Designing a minibinder against a Periconia AA1-like protein

The starting design is a 75-residue minibinder that lays its third strand along its target, an AA1-like domain-containing protein from Periconia. All structures and outcomes here come from computation, so any effect on binding is predicted and has not been measured.

Target sequence: MQFLTLATLFAATAIASPLAARSTELVSTSDAVIVRNSDESVASISFTLSLDSTGETTGCTTGADANPDVNDPKFYYCDKKEYFFRYNEQVGYARFKLALVHQTSAFGGLQGNMTIGCNGPLPKVCSQVGKAEATLCSDDSCT

Starting binder: DEDEELARRIEEVLRRIFRRLGLSVEVESRIGSEPNRILEVSVKIYERGTRIRFYAEDPRPLLEYLERELREVEQ

The predicted pose of the binder on its target:
């Protein structure tokens, strides 16, 4: 079975081909708010996600009191369900790492990581300063 | 339980597809917990130095798609 057959099969079904050219998107997050519990664990995360090329936006949230746990990470759908995210890691006192996915086909899409930095009033509320950007890629190079 | 069995079958079908294509892969899957159970499947392709991912809320359509791809490769 030759490389042409693989590319034809995966391309013809509108799923990302493992041998297809890499694709990328630039996204940004704004207005992020991270709410913490009294023990400083994360209670909720919310933000606005923007696709830079089109200006398309969607709201994304864990929901209040979701208590996302980095030891049992799970995805949360944004308002537009082709976008979803996961809280992976706290990388600093007020720096939080998220995985972002834009599902562009039935089973595949683009993924990448975003680190959101925020300020007080700490410890309970951490509000994003400015915007954060990430590149989403069809392979793992952006994660 | 049923979703876990489907995920194992998806992994096996993927291994068979890539074996037939002569590519060495590592396949892993994970089913997310509530509230949104999303199956995430990862295929690392060693000859390409790349990893691809599949995401499915319902594993059954993904399995059916991959079984069709396997049949095409096995012709």
């Amino acid at each position: 079975m030759q490389f042409l057959t693989l590319a034809t099969l995966f391309a013809a079904t509108a799923i990302a081909s493992p041998l297809a050219a890499r694709s990328t998107e630039l996204v940004s997050t704004s207005d992020a708010v991270i709410v913490r519990n009294s023990d400083e664990s994360v209670a909720s995360i919310s933000f606005t996600l923007s696709l830079d090329s089109t200006g398309e936006t969607t709201g994304c949230t864990t929901g209040a009191d979701a208590n996302p746990d980095v030891n049992d990470p799970k995805f949360y759908y944004c308002d537009k369900k082709e976008y979803f995210f996961r809280y992976n890691e706290q990388v600093g006192y007020a720096r939080f790492k998220l995985a972002l996915v834009h599902q562009t086909s039935a089973f595949g899409g683009l993924q990448g990581n975003m680190t959101i930095g925020c300020n007080g009033p700490l410890p309970k509320v951490c509000s994003q300063v400015g915007k954060a950007e990430a590149t989403l890629c069809s392979d793992d190079s952006c994660t | 339980d049923e979703d876990e069995e489907l995920a194992r079958r998806i992994e096996e079908v993927l291994r068979r597809i890539f074996r037939r294509l002569g590519l060495s892969v590592e396949v892993e899957s994970r089913i997310g917990s509530e509230p949104n159970r999303i199956l995430e499947v990862s295929v690392k392709i060693y000859e390409r130095g790349t990893r691809i991912r599949f995401y499915a809320e319902d594993p059954r359509p993904l399995l059916e798609y991959l079984e069709r791809e396997l049949r095409e490769v096995e012709q």

On that strand, binder Y55 rests against target F75, F84 and V101, while R51 and R53 form salt bridges with target D140. The binder's second helix covers target F107 and reaches L9, F10 and T13. Each candidate mutates the reference, meaning the best design so far.

What happens with R48E, F54I and E57R together? The candidate ranks worse. In the binder's loops, position 48 still touches target L19, while R57 trades a hydrogen bond to target Y77 for bonds to Q103 and the K81 backbone. On the strand, I54 sits closer to target I15 and F107. These contacts do not explain the decline.

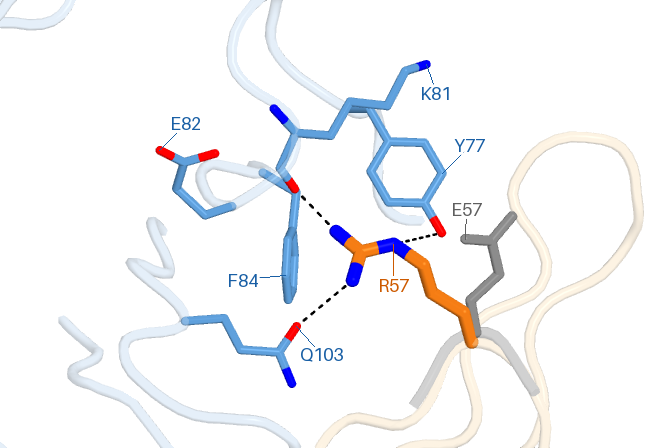
E57R beside target Y77, K81 and Q103, with the old side chain gray, the new one orange and target residues blue. These views use one predicted model apiece and draw its polar contacts as dashes; the text counts only contacts that most of the models share.

How do F54V, E69D and E72R fare? They also rank worse. V54 leans on target I15 and F107. On the second helix, the shorter D69 leaves target L9 and F10 for T13, A14 and I15, and R72 just grazes A12. Binder Y55 loses its backbone pairing with target F107, which may matter, although no mutation is isolated.

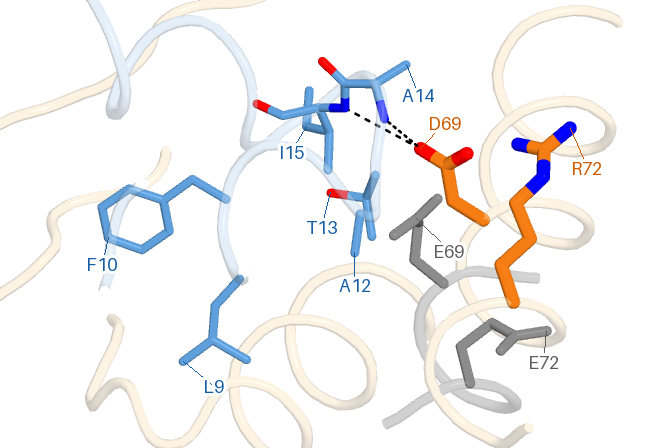
E69D and E72R near target L9, F10, A12, T13, A14 and I15.

What about P35E, I52E and Y55F? The ranking is far worse, and the binder has no reliable placement. Previously, loop residue P35 touched target Y76, I52 touched target P18, and Y55 hydrogen-bonded to target Q111. Putting charges at two nonpolar contacts could be costly, as could removing the tyrosine hydroxyl.

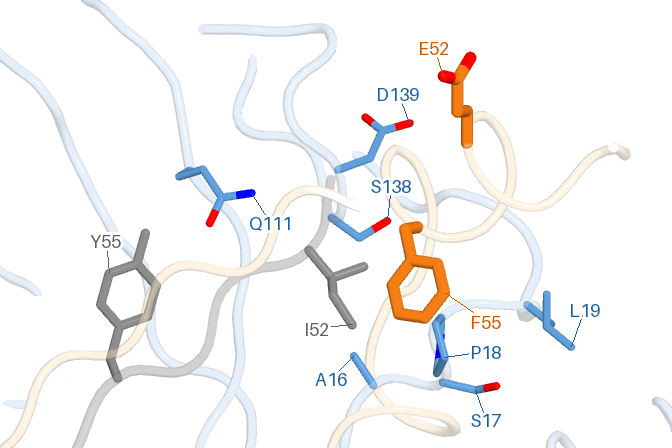
Y55F and I52E, overlaid on the earlier pose, near target P18, L19 and Q111.

What follows from R53Y, Y55M and E69H? This candidate ranks far worse too, with no dependable complex to inspect. It removes a charge paired with target D140, the ring against F75, F84 and V101, and the glutamate beside L9 and F10. Their effects cannot be separated.

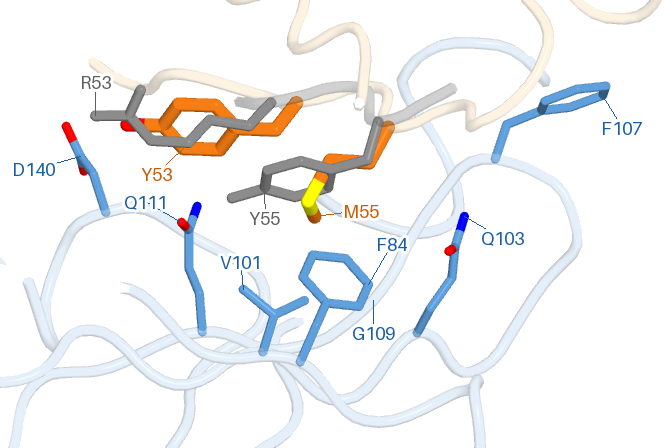
Y55M and R53Y with target F84, V101, Q111 and D140.

What does Y55W do alone? It ranks better and becomes the reference. Tryptophan keeps the contacts with target F75, F84 and V101 and the backbone bonds to Q103 and F107, and extends over G108, G109 and Q111. The larger ring probably fills this hydrophobic pocket more fully, using the room that glycines leave. Binder R53 gives up its salt bridge and takes over the hydrogen bond to target Q111.

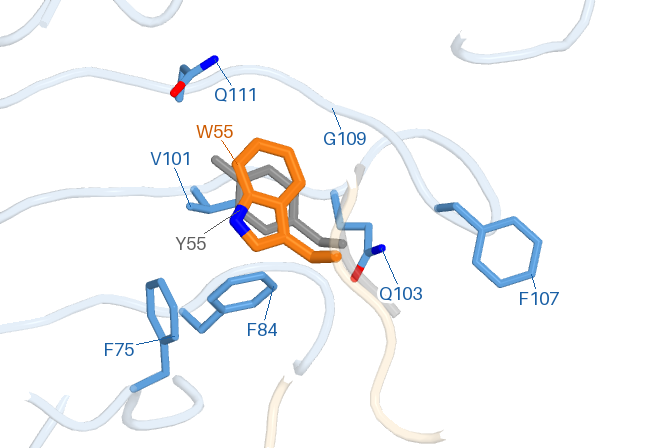
Y55W among target F75, F84, V101, G109 and Q111.

How does W55L compare? It ranks far worse, leaving the binder's position uncertain. Leucine is hydrophobic, but probably too small to span the pocket from target F75 to G109 as tryptophan does.

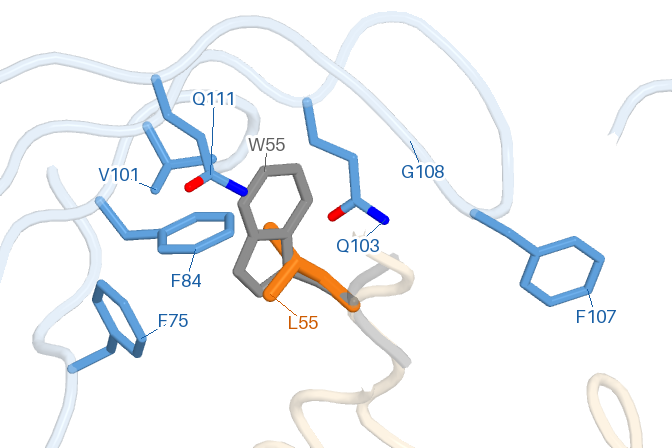
W55L with target F75, F84, V101 and G108.

Does E72R alter the ranking? It stays about the same, so the reference is kept. The glutamate on the second helix has no lasting target contact, and arginine only brushes target T8 and L9. Charge seems to matter little at this edge.

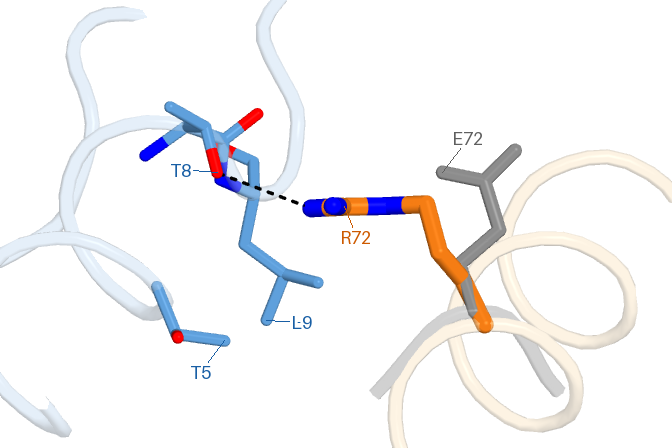
E72R near target T5, T8 and L9.

What comes of R48T with R51K? The candidate ranks about level. Neither residue at loop position 48 holds a steady contact. K51 still touches target D140, but the pose shifts and the backbone hydrogen bonds made by R51 disappear, at no evident cost.

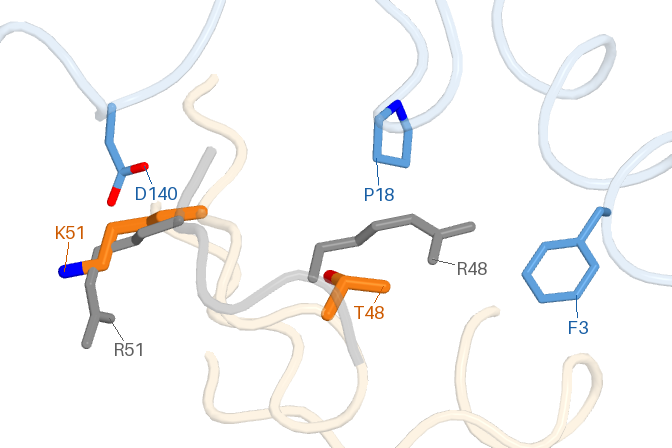
R51K and R48T with target F3, P18 and D140.

And R51E? Again the ranking hardly changes. The pose shifts, E51 sits against the like charge of target D140 without the backbone bonds, and binder R53 loses its bond to target Q111. Tolerance of this reversal suggests that position 51 does not need a positive charge.

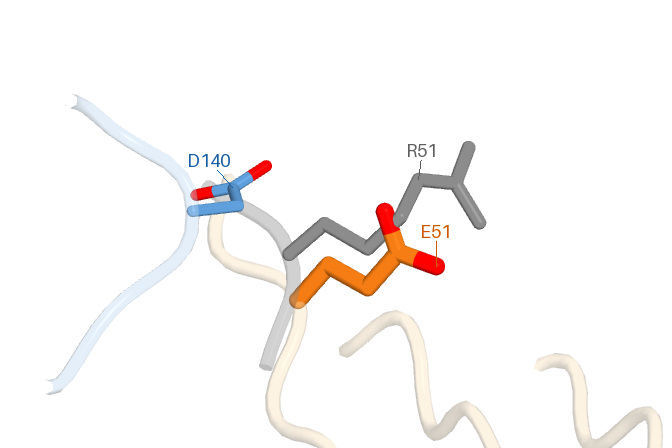
R51E beside target D140.

Where do L21G, L23F and V73K leave the design? It ranks much as before. Glycine drops the first helix's contact with target L6, but F23 in the next loop picks it up, perhaps compensating. K73 adds contact with target L9 and a bond to its backbone. None is carried forward.

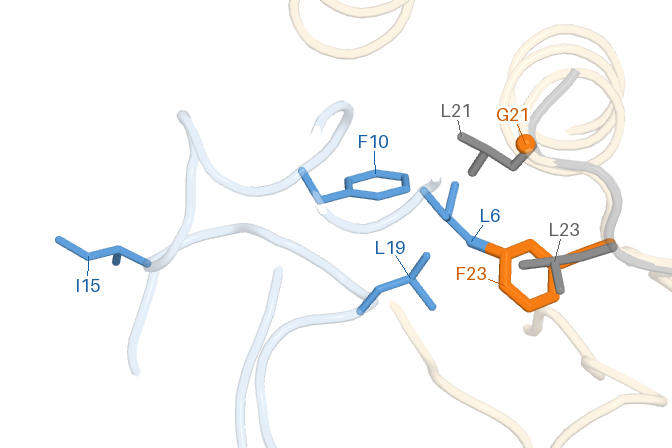
L21G and L23F near target L6 and F10.

What is the effect of K44Y with P61A? The pair ranks better and becomes the reference. Position 44, on the second strand, makes no steady target contact before or after, and A61 touches target F107 as proline did. Binder F18 now meets target I15, and binder R48 bonds to the backbone of target P18. The mutations may help the binder's own fold settle, but neither can be credited alone.

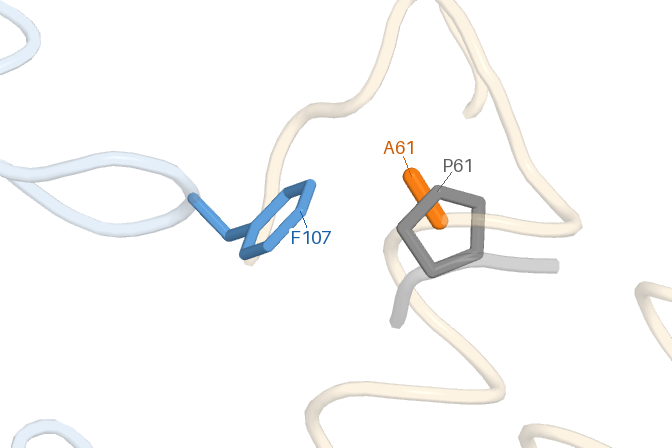
P61A beside target F107.

How do R51F, R53S and E72R work together? They rank better, and all three join the reference. F51 lies against target D140 and keeps the backbone bonds, without the salt bridge arginine has in the preceding reference. S53 retains the hydrogen bond to target Q111, R72 skims target T5, T8 and L9, and binder S33 gains a backbone bond to target D72. Since E72R alone was neutral earlier, the strand mutations are the likelier contributors.

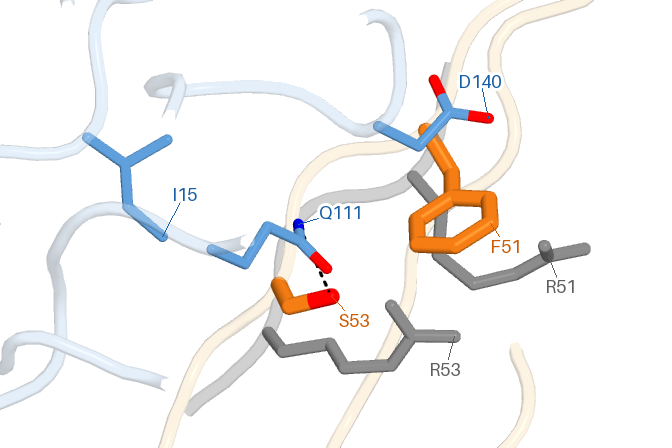
R51F and R53S with target I15, Q111 and D140.

What does W55Y do in this setting? It ranks far worse. Tyrosine keeps the core pocket contacts and bonds to target Q111, but no longer covers G108 and G109. Binder S33 and S53 lose their bonds to target D72 and Q111. This supports the inference that the pocket rewards the broader ring.

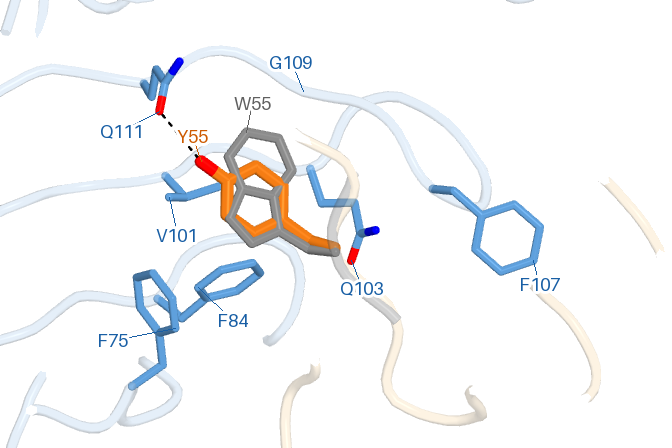
W55Y among target F75, F84, V101, G109 and Q111.

What happens with L62V? The result ranks far worse, with no trustworthy binding arrangement. From the second helix, L62 presses against target F107. Valine is shorter and less suited to helices, so it may fail to reach that ring or may unsettle the binder itself.

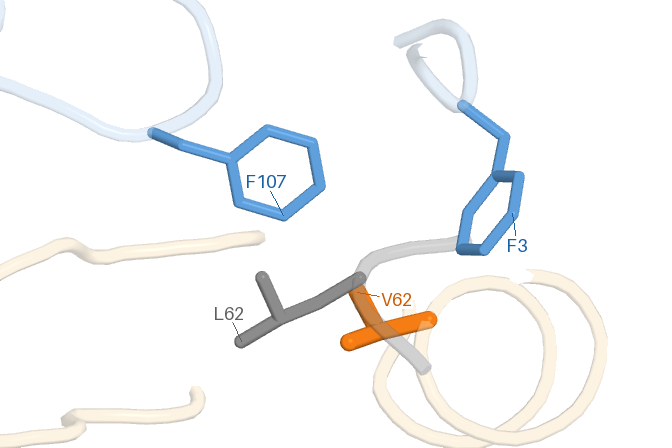
L62V with target F3 and F107.

How does F51W fare? It ranks worse. Tryptophan makes the same contacts with target D140, yet binder S33 and S53 lose their bonds to target D72 and Q111. The extra bulk may nudge the binder out of alignment.

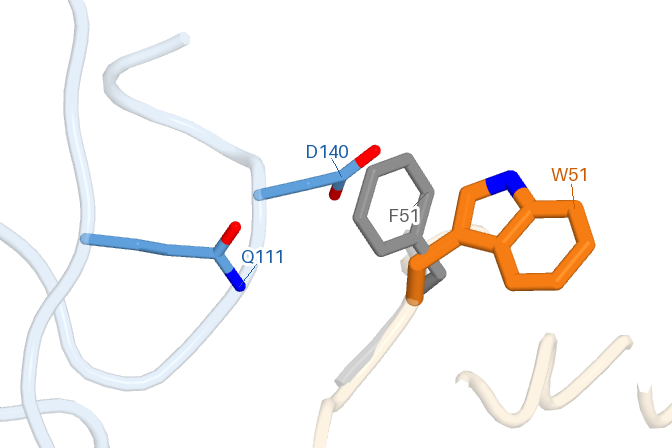
F51W near target Q111 and D140.

What about S53R? The ranking is essentially unchanged, and serine stays. Arginine preserves the hydrogen bond to target Q111 and also lies against it. Either polar residue serves, which points toward F51 as a source of the earlier gain, though R51F was never tested alone.

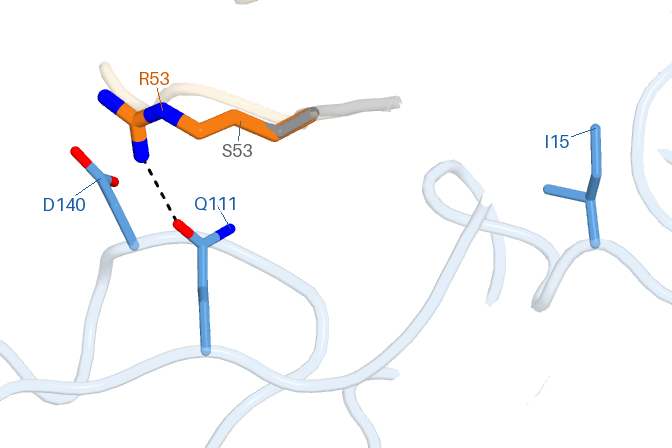
S53R with target I15, Q111 and D140.

What results from F51R, S53I and Y65M? They rank far worse. R51 forms a salt bridge with target D140 but loses the backbone bonds, and I53 has no side-chain group that can bond to target Q111. On the second helix, M65 still touches target F107 and gains A14, but lacks tyrosine's contact with T13 and its bond to the L9 backbone. Any of these losses could contribute.

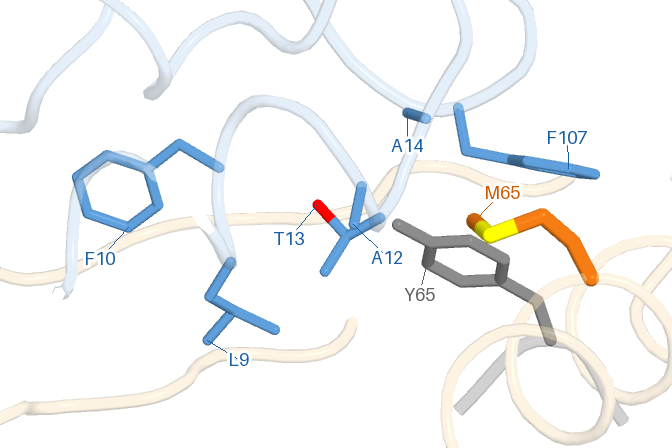
Y65M near target L9, T13, A14 and F107.

How do W55S and R72W compare with the reference? The pair ranks far worse and finds no reliable seat on the target. R72 only skimmed target T5, T8 and L9, whereas W55 filled the pocket. Given the other results at 55, the small, polar serine is the likelier cause.

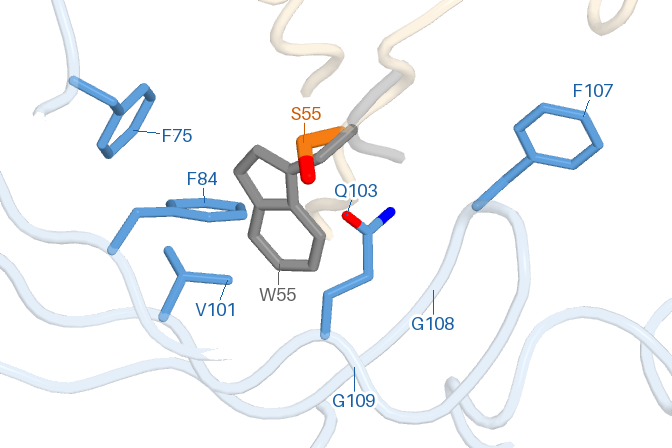
W55S, overlaid on the earlier pose, with target F75, F84, V101 and F107.

What do the loop mutations E34M and E57Q bring? The candidate ranks far worse. Q57 touches and hydrogen-bonds to target Y77 just as glutamate did. M34 loses the backbone bond to target K74, and neighboring S33 loses its bond to target D72. A loosened loop is plausible, but both mutations also remove a negative charge, and neither is isolated.

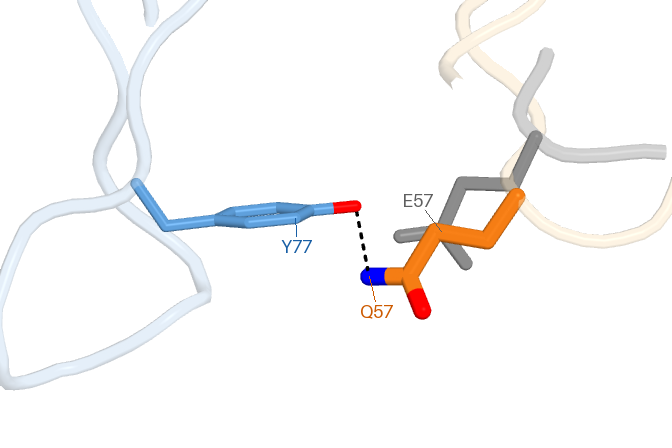
E57Q beside target Y77.

The best design overall carries K44Y, R51F, R53S, Y55W, P61A and E72R. It ranks far better than the start, and its interface is predicted with confidence.

Final binder: DEDEELARRIEEVLRRIFRRLGLSVEVESRIGSEPNRILEVSVYIYERGTFISFWAEDPRALLEYLERELRRVEQ

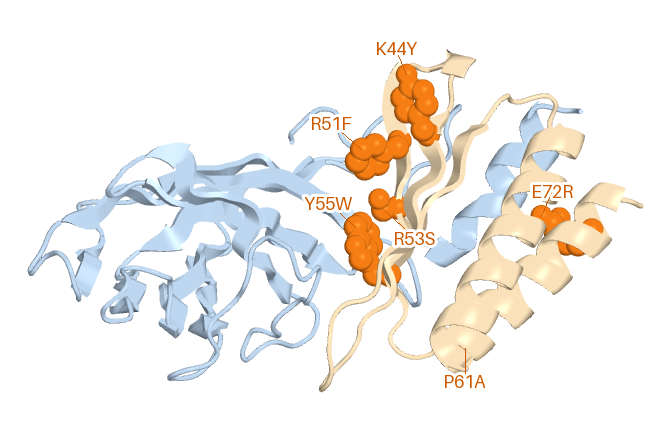
The final complex, with the target pale blue, the binder pale orange and the side chains that differ from the start as orange spheres.

Above all, the predictions favor tryptophan at binder position 55, filling the pocket of target F75, F84, V101, G108 and G109 while its backbone bonds to Q103 and F107. They also favor leucine at 62 against target F107, flanked by A61 and Y65, though only the leucine was tested alone.

Along the strand, the preferred pattern is phenylalanine at 51 beside target D140 and a hydrogen-bonding side chain at 53, serine or arginine, for Q111. Salt bridges to D140 appear dispensable, and position 72 accepts either charge. On evidence from combined mutations only, the predictions favor keeping a nonpolar residue at 52 and glutamates at 34 and 57, near target K74 and Y77. They disfavor smaller side chains at 55, valine at 62 and tryptophan at 51.